# Fitting a nanobody to a bacterial regulator of nucleoside diphosphate kinase

A glutamate sits near the end of a helix in our target, the regulator of nucleoside diphosphate kinase from Hyphomicrobium. It offers a binder both a charged side chain and a backbone carbonyl, and the starting design, a 113-residue nanobody, reached for it with two different loops.

Target sequence: MLFHPVSEALPQIFVSENEERSLFTLATAADLTQRSRDAAQSLLRELERAHVVSEEKVPRNVVRMNSRVEFVLDDTNRRRVEIVYPRDADIDAGKISILTPVGAALFGLSAGQMMMLQGNDGRPHKLRVISVVQRSTSS

Starting nanobody: QVQLVESGGGLVQPGRSLRLSCAASGYDISRAGLAWYRQAPGKQRELVASITRYGPIKYADSVKGRFTISRDNGKNTVYLQMNSLKPEDTAVYYCNVGWNRYWGQGTQVTVSS

All structures and outcomes here were predicted by computer, and none was measured. Numbering runs sequentially along each chain and follows no antibody scheme.

That glutamate was the target's E48. The binder's Y27, G33 and W99 hydrogen-bonded to it, while R31 bonded to the backbone of target L47, E48 and A50 and formed a salt bridge with target E20. From CDR2, R53 and Y54 also engaged E20, T52 and Y54 rested against target F24, and K58 met target L32. CDR3 lay along target Q41, L44 and R45.

A script chose the mutations, always in the binder. Each mutant was made from, and compared with, the best design so far, called the template.

## G33P and N100S

The G33P/N100S mutant looked like a far worse binder than the template in the prediction, and could not be placed reliably on the target. In CDR1, G33 had made a backbone hydrogen bond to target E48, and in CDR3, N100 had bonded to target Q41. Proline lacks a backbone NH and restricts a loop, while serine has less reach than asparagine. Either could have been responsible.

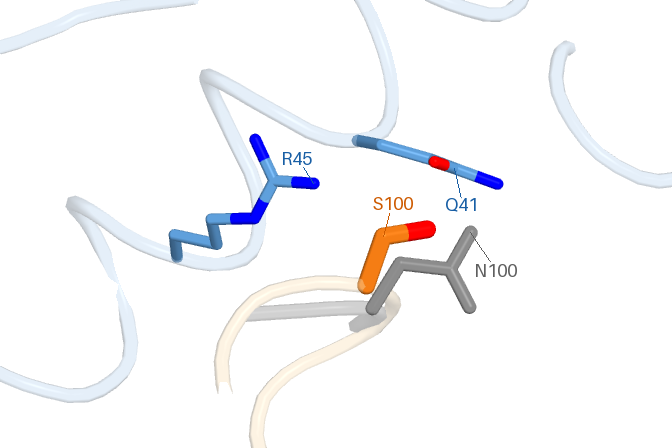
N100S laid onto the template's pose near target Q41 and R45, with the old side chain in gray, the new one in orange and target residues in blue. Only one of the repeated predictions is pictured each time, with dashes for its possible hydrogen bonds; the text counts only contacts that most of the models share.

## R31F and N100W

R31F with N100W gave what was likely a much poorer binder, again without a dependable pose. Phenylalanine can reproduce neither R31's salt bridge to target E20 nor its hydrogen bonds to the backbone around E48. Tryptophan also put a bulky ring where N100 had met target Q41, so the blame could not be assigned.

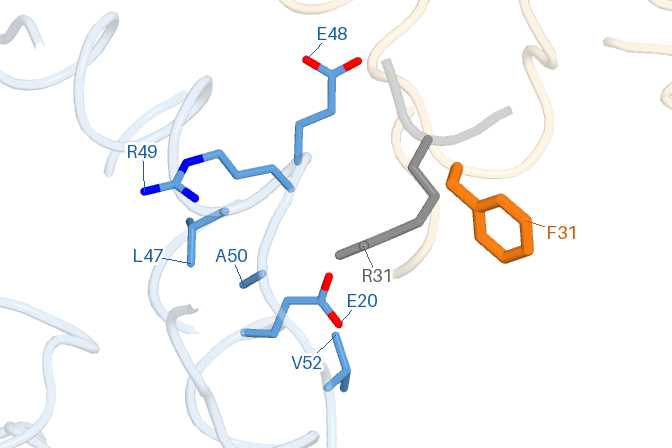
R31F with target E20, L47, E48, R49, A50 and V52.

## A32S and G55V

Predicted affinity increased following A32S and G55V. In CDR1, serine only grazed target E48, as alanine had. In CDR2, valine settled against target T25 and T28, where glycine had made no lasting contact. Binder T52 traded target F24 for T28, and G33 and W99 lost their hydrogen bonds to E48.

A small hydrophobic group suits threonine's methyl, making valine a plausible contributor, though it was not tested alone. This mutant became the template.

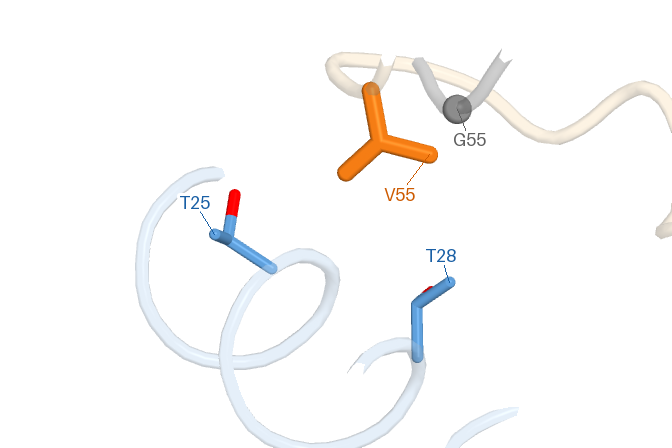
G55V beside target T25 and T28.

## Y27K and R31F

The Y27K/R31F mutant was modelled as a worse binder than the template. Lysine replaced Y27's hydrogen bond to target E48 with a salt bridge, and binder S32 gained a bond to E48. F31, however, only brushed target F24 and E48, giving up arginine's salt bridge and backbone bonds. Both mutants carrying R31F fell behind, which suggests that this polar network mattered, although each had a second mutation.

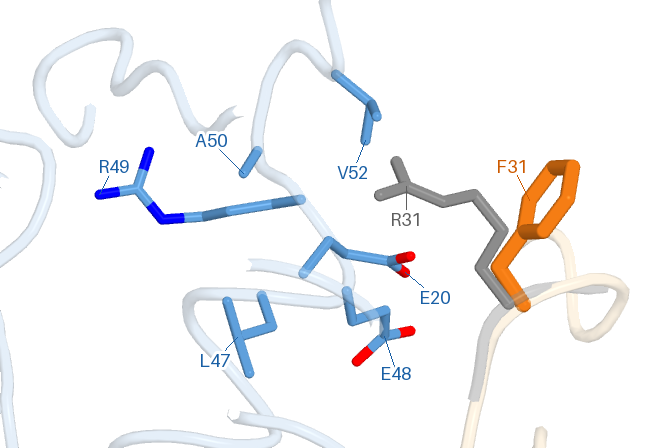
R31F shown against target E20, L47, E48, R49, A50 and V52.

## S32G and V55W

S32G with V55W was likely a far poorer binder, and the model found no convincing placement for it. S32 had made little contact with target E48, but glycine may have loosened CDR1. Tryptophan may also have been too large for valine's spot against target T25 and T28.

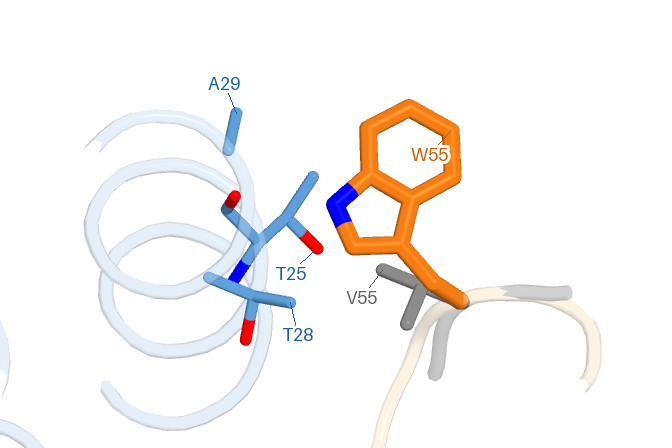
V55W laid onto the template's pose near target T25, T28 and A29.

## T52N

Computed affinity rose with T52N alone. Asparagine lay against target T28 just as threonine had, and binder V55 actually lost its contacts with T25 and T28. The contacts did not explain the gain, but the credit belonged to this one CDR2 mutation, and it was carried into the template.

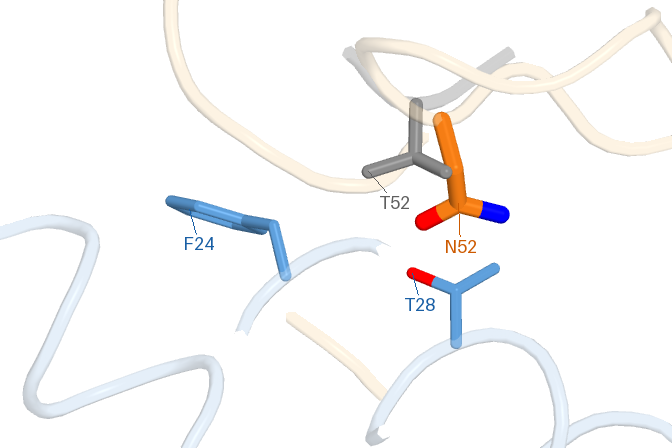
T52N with target F24 and T28.

## D28T and N52V

The D28T/N52V mutant looked much worse than the template in the model. The binder's new threonine at 28 skimmed target E48, as aspartate had, and the valine at 52 kept the contact with the target's T28. Binder Y27 no longer rested against E48, a small change for so large a drop. Valine is β-branched like the threonine that asparagine had beaten, so position 52 may prefer an unbranched β-carbon, though D28T clouded the comparison.

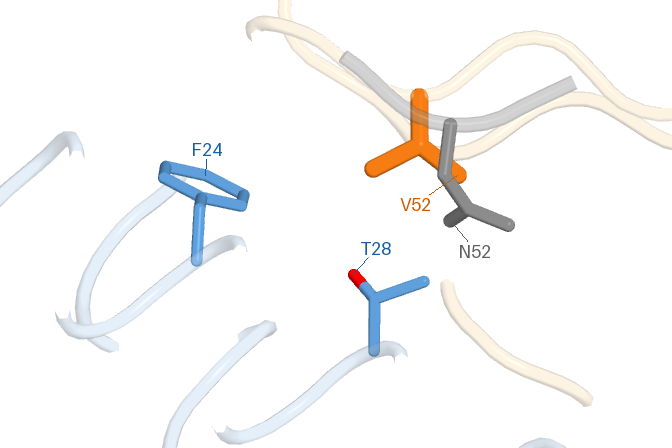
N52V with target F24 and T28.

## S50G and Y54V

S50G with Y54V likely made a far weaker binder, with no trustworthy pose. In CDR2, S50 had been only marginally in contact with target L32. Y54 had hydrogen-bonded to target E20 and spread its ring over E20, R21 and F24. Valine cannot cover that surface, which was the more obvious explanation, but glycine could also have unsettled the fold.

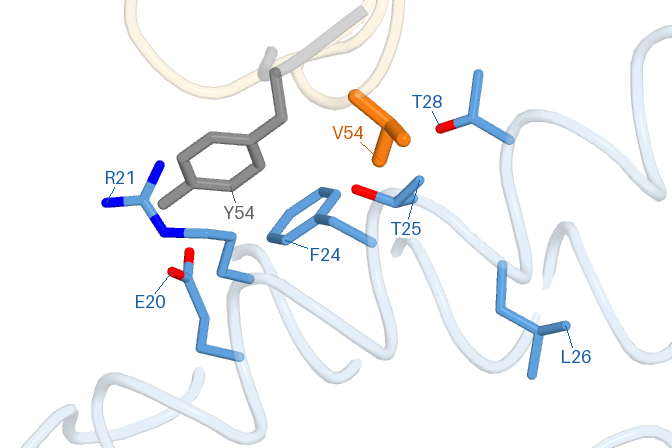
Y54V laid onto the template's pose among target E20, R21, F24, T25, L26 and T28.

## L34A and G98S

Expected affinity went up following L34A and G98S. Position 34 in CDR1 had no steady contact with the target before or after. In CDR3, serine kept glycine's backbone hydrogen bond to target R45 and added a bond to E48. Binder S32 also bonded to E48, R101 formed a salt bridge with it, and V55 regained target T25.

A hydroxyl is a good partner for a carboxylate, so the richer network around E48 was a plausible cause. L34A may have helped indirectly by letting the loops settle. Both mutations joined the template.

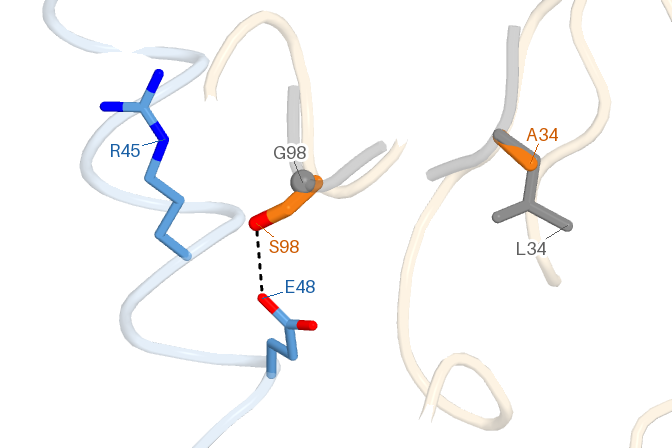
G98S and L34A with target R45 and E48.

## Y27R and Y54W

The Y27R/Y54W mutant looked neither better nor worse in the prediction, so the template stayed. Arginine swapped Y27's hydrogen bond and packing at target E48 for a salt bridge. Binder R101 lost its own bridge to E48, along with its unfavorable closeness to target R45.

Tryptophan covered target E20, R21 and F24 as tyrosine had, without the hydrogen bond, and binder N52 and R53 gained contact with F24. The ring at 54 may therefore matter more than the hydroxyl, unless the two mutations offset each other.

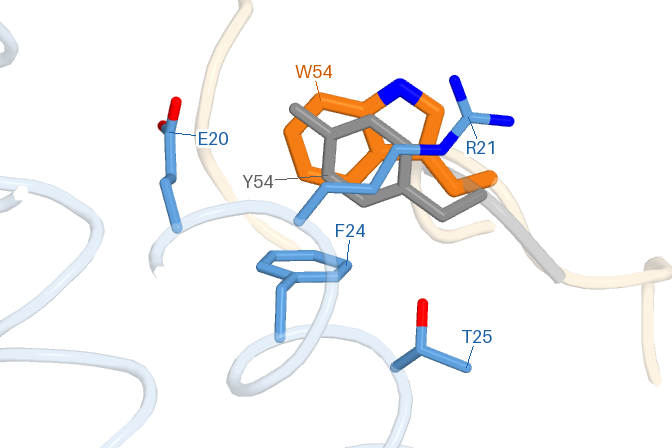
Y54W against target E20, R21, F24 and T25.

## Y27R and G33R

Y27R with G33R was likely a poorer binder than the template. R27 again formed a salt bridge with target E48, and R33 made a backbone bond to it where glycine had lost steady contact. But the pose shifted. Binder N52 and V55 left target T28 and T25, respectively, for F24, and K58 came away from target L32, while W99 gained a bond to E48.

Since Y27R had been tolerated in another pairing, the bulk at 33 was the likelier problem. More bonds to E48 did not guarantee a better design.

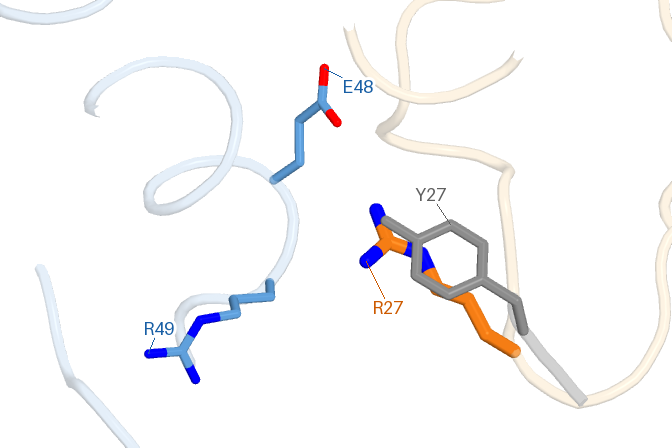
Y27R with target E48 and R49, the old binder laid onto the new pose.

## V55L and N100Q

Predicted affinity fell sharply after V55L and N100Q. Leucine kept target T28 but lost T25, while glutamine, like the template's asparagine, only grazed target Q41 and R45. Binder W99 lost its side-chain packing with those two residues, and Y27 its packing with E48. Each mutation added just one carbon, so the fit may have had little room to spare at one or both positions.

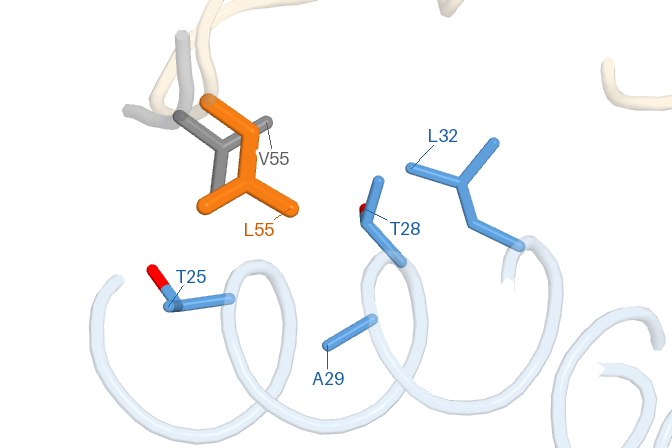
V55L near target T25, T28, A29 and L32.

## D28T and S32T

The D28T/S32T mutant was modelled as a worse binder. Binder position 28 lost its faint contact with target E48. Threonine at 32 leaned against target F24 and E48 but dropped serine's hydrogen bond, and binder R31 lost its packing against E48. The added methyl may have turned the hydroxyl away, though D28T, present in both of the pairings that fell behind, was also a suspect.

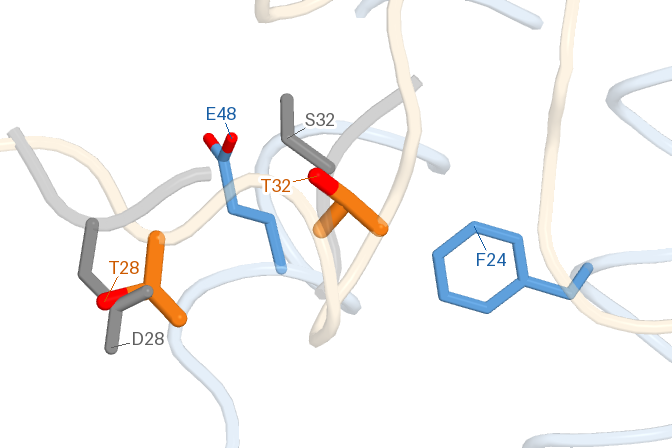
S32T and D28T with target F24 and E48.

## R53D and K58R

R53D with K58R was likely a much poorer binder, and no reliable complex emerged. R53 had formed a salt bridge with target E20, so aspartate set one negative charge against another. That reversal seemed a likelier cause than the conservative K58R, at the position that had touched target L32, but they were not separated.

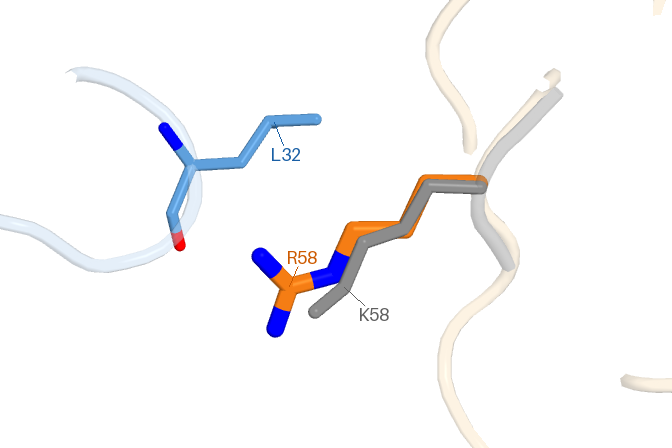
K58R laid onto the template's pose beside target L32.

## Y54R and W99T

Computed affinity dropped steeply following Y54R and W99T. R54 gained a salt bridge with target E20, but lost the ring's packing and brought its charge close to target R21. W99 had spanned target F24, Q41, L44, R45 and E48, whereas threonine retained only Q41 and the backbone bond to R45.

Binder Y27 and S32 also loosened their hold on E48, and N52 moved from target T28 to F24. A new salt bridge apparently could not make up for the missing aromatic surfaces.

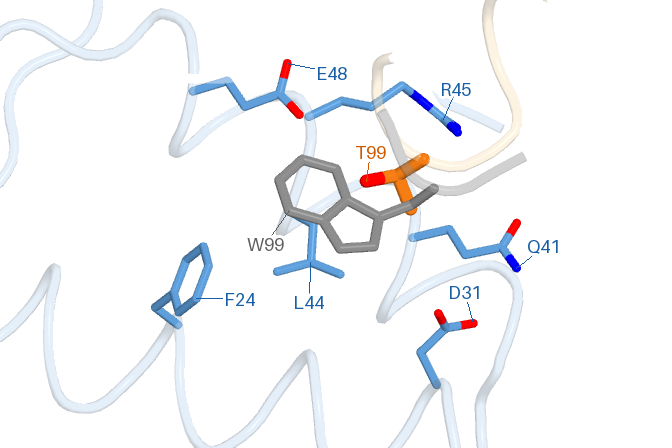
W99T among target F24, D31, Q41, L44, R45 and E48.

## W99M

The W99M mutant looked like a far worse binder in the prediction. Methionine touched target D31 and L44, losing tryptophan's other contacts and the backbone bond to R45. Binder Y27 lost its packing with E48, and N52 again exchanged target T28 for F24. This single mutation isolated the importance of W99. A flexible hydrophobic chain presumably could not fill the space as the broad, rigid indole had.

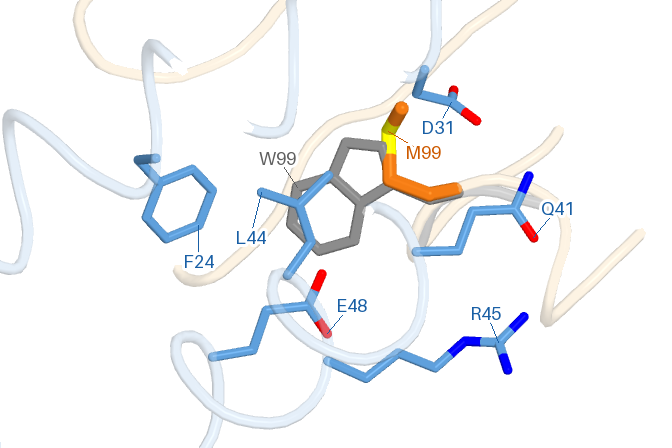
W99M among target F24, D31, Q41, L44, R45 and E48.

## The resulting design

The best design was the template reached with L34A and G98S, which also carried A32S, T52N and G55V. It was predicted to bind far better than the starting nanobody, and its interface was modelled with confidence.

Final nanobody: QVQLVESGGGLVQPGRSLRLSCAASGYDISRSGAAWYRQAPGKQRELVASINRYVPIKYADSVKGRFTISRDNGKNTVYLQMNSLKPEDTAVYYCNVSWNRYWGQGTQVTVSS

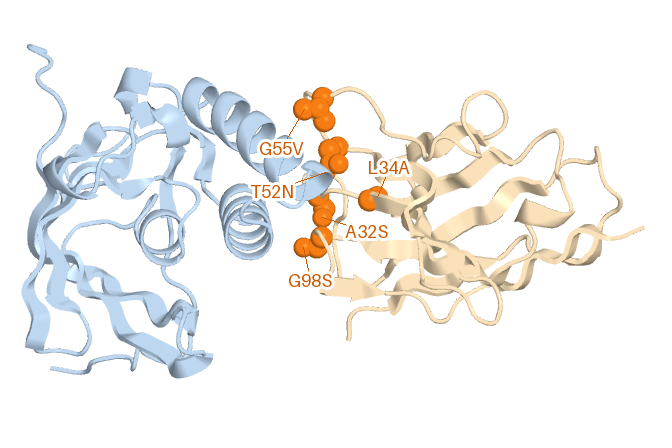
The whole final complex, with the target in pale blue, the binder in pale orange and side chains that differ from the start as orange spheres.

## What this target wants from a binder

The predictions favored two aromatic anchors. The clearest was tryptophan at binder position 99, spanning target F24 and the helix from Q41 to E48. The other was a large ring at 54, tyrosine or possibly tryptophan, over target E20, R21 and F24.

Around target E48, they favored well-placed hydrogen-bond donors: binder Y27 and small serines at 32 and 98, with R101 supplying a salt bridge. Arginines at 31 and 53 suited target E20, and R31 also held the backbone around E48. Near target T25 and T28, the preferred binder residues were asparagine at 52 and a compact valine at 55.

The changes to avoid, judged mostly from paired mutations, were losing either aromatic anchor, removing the positive charge at 31 or reversing it at 53, putting proline or a bulky residue at 33, and going larger than valine at 55. Extra salt bridges brought no predicted gain when they came at the cost of the existing fit.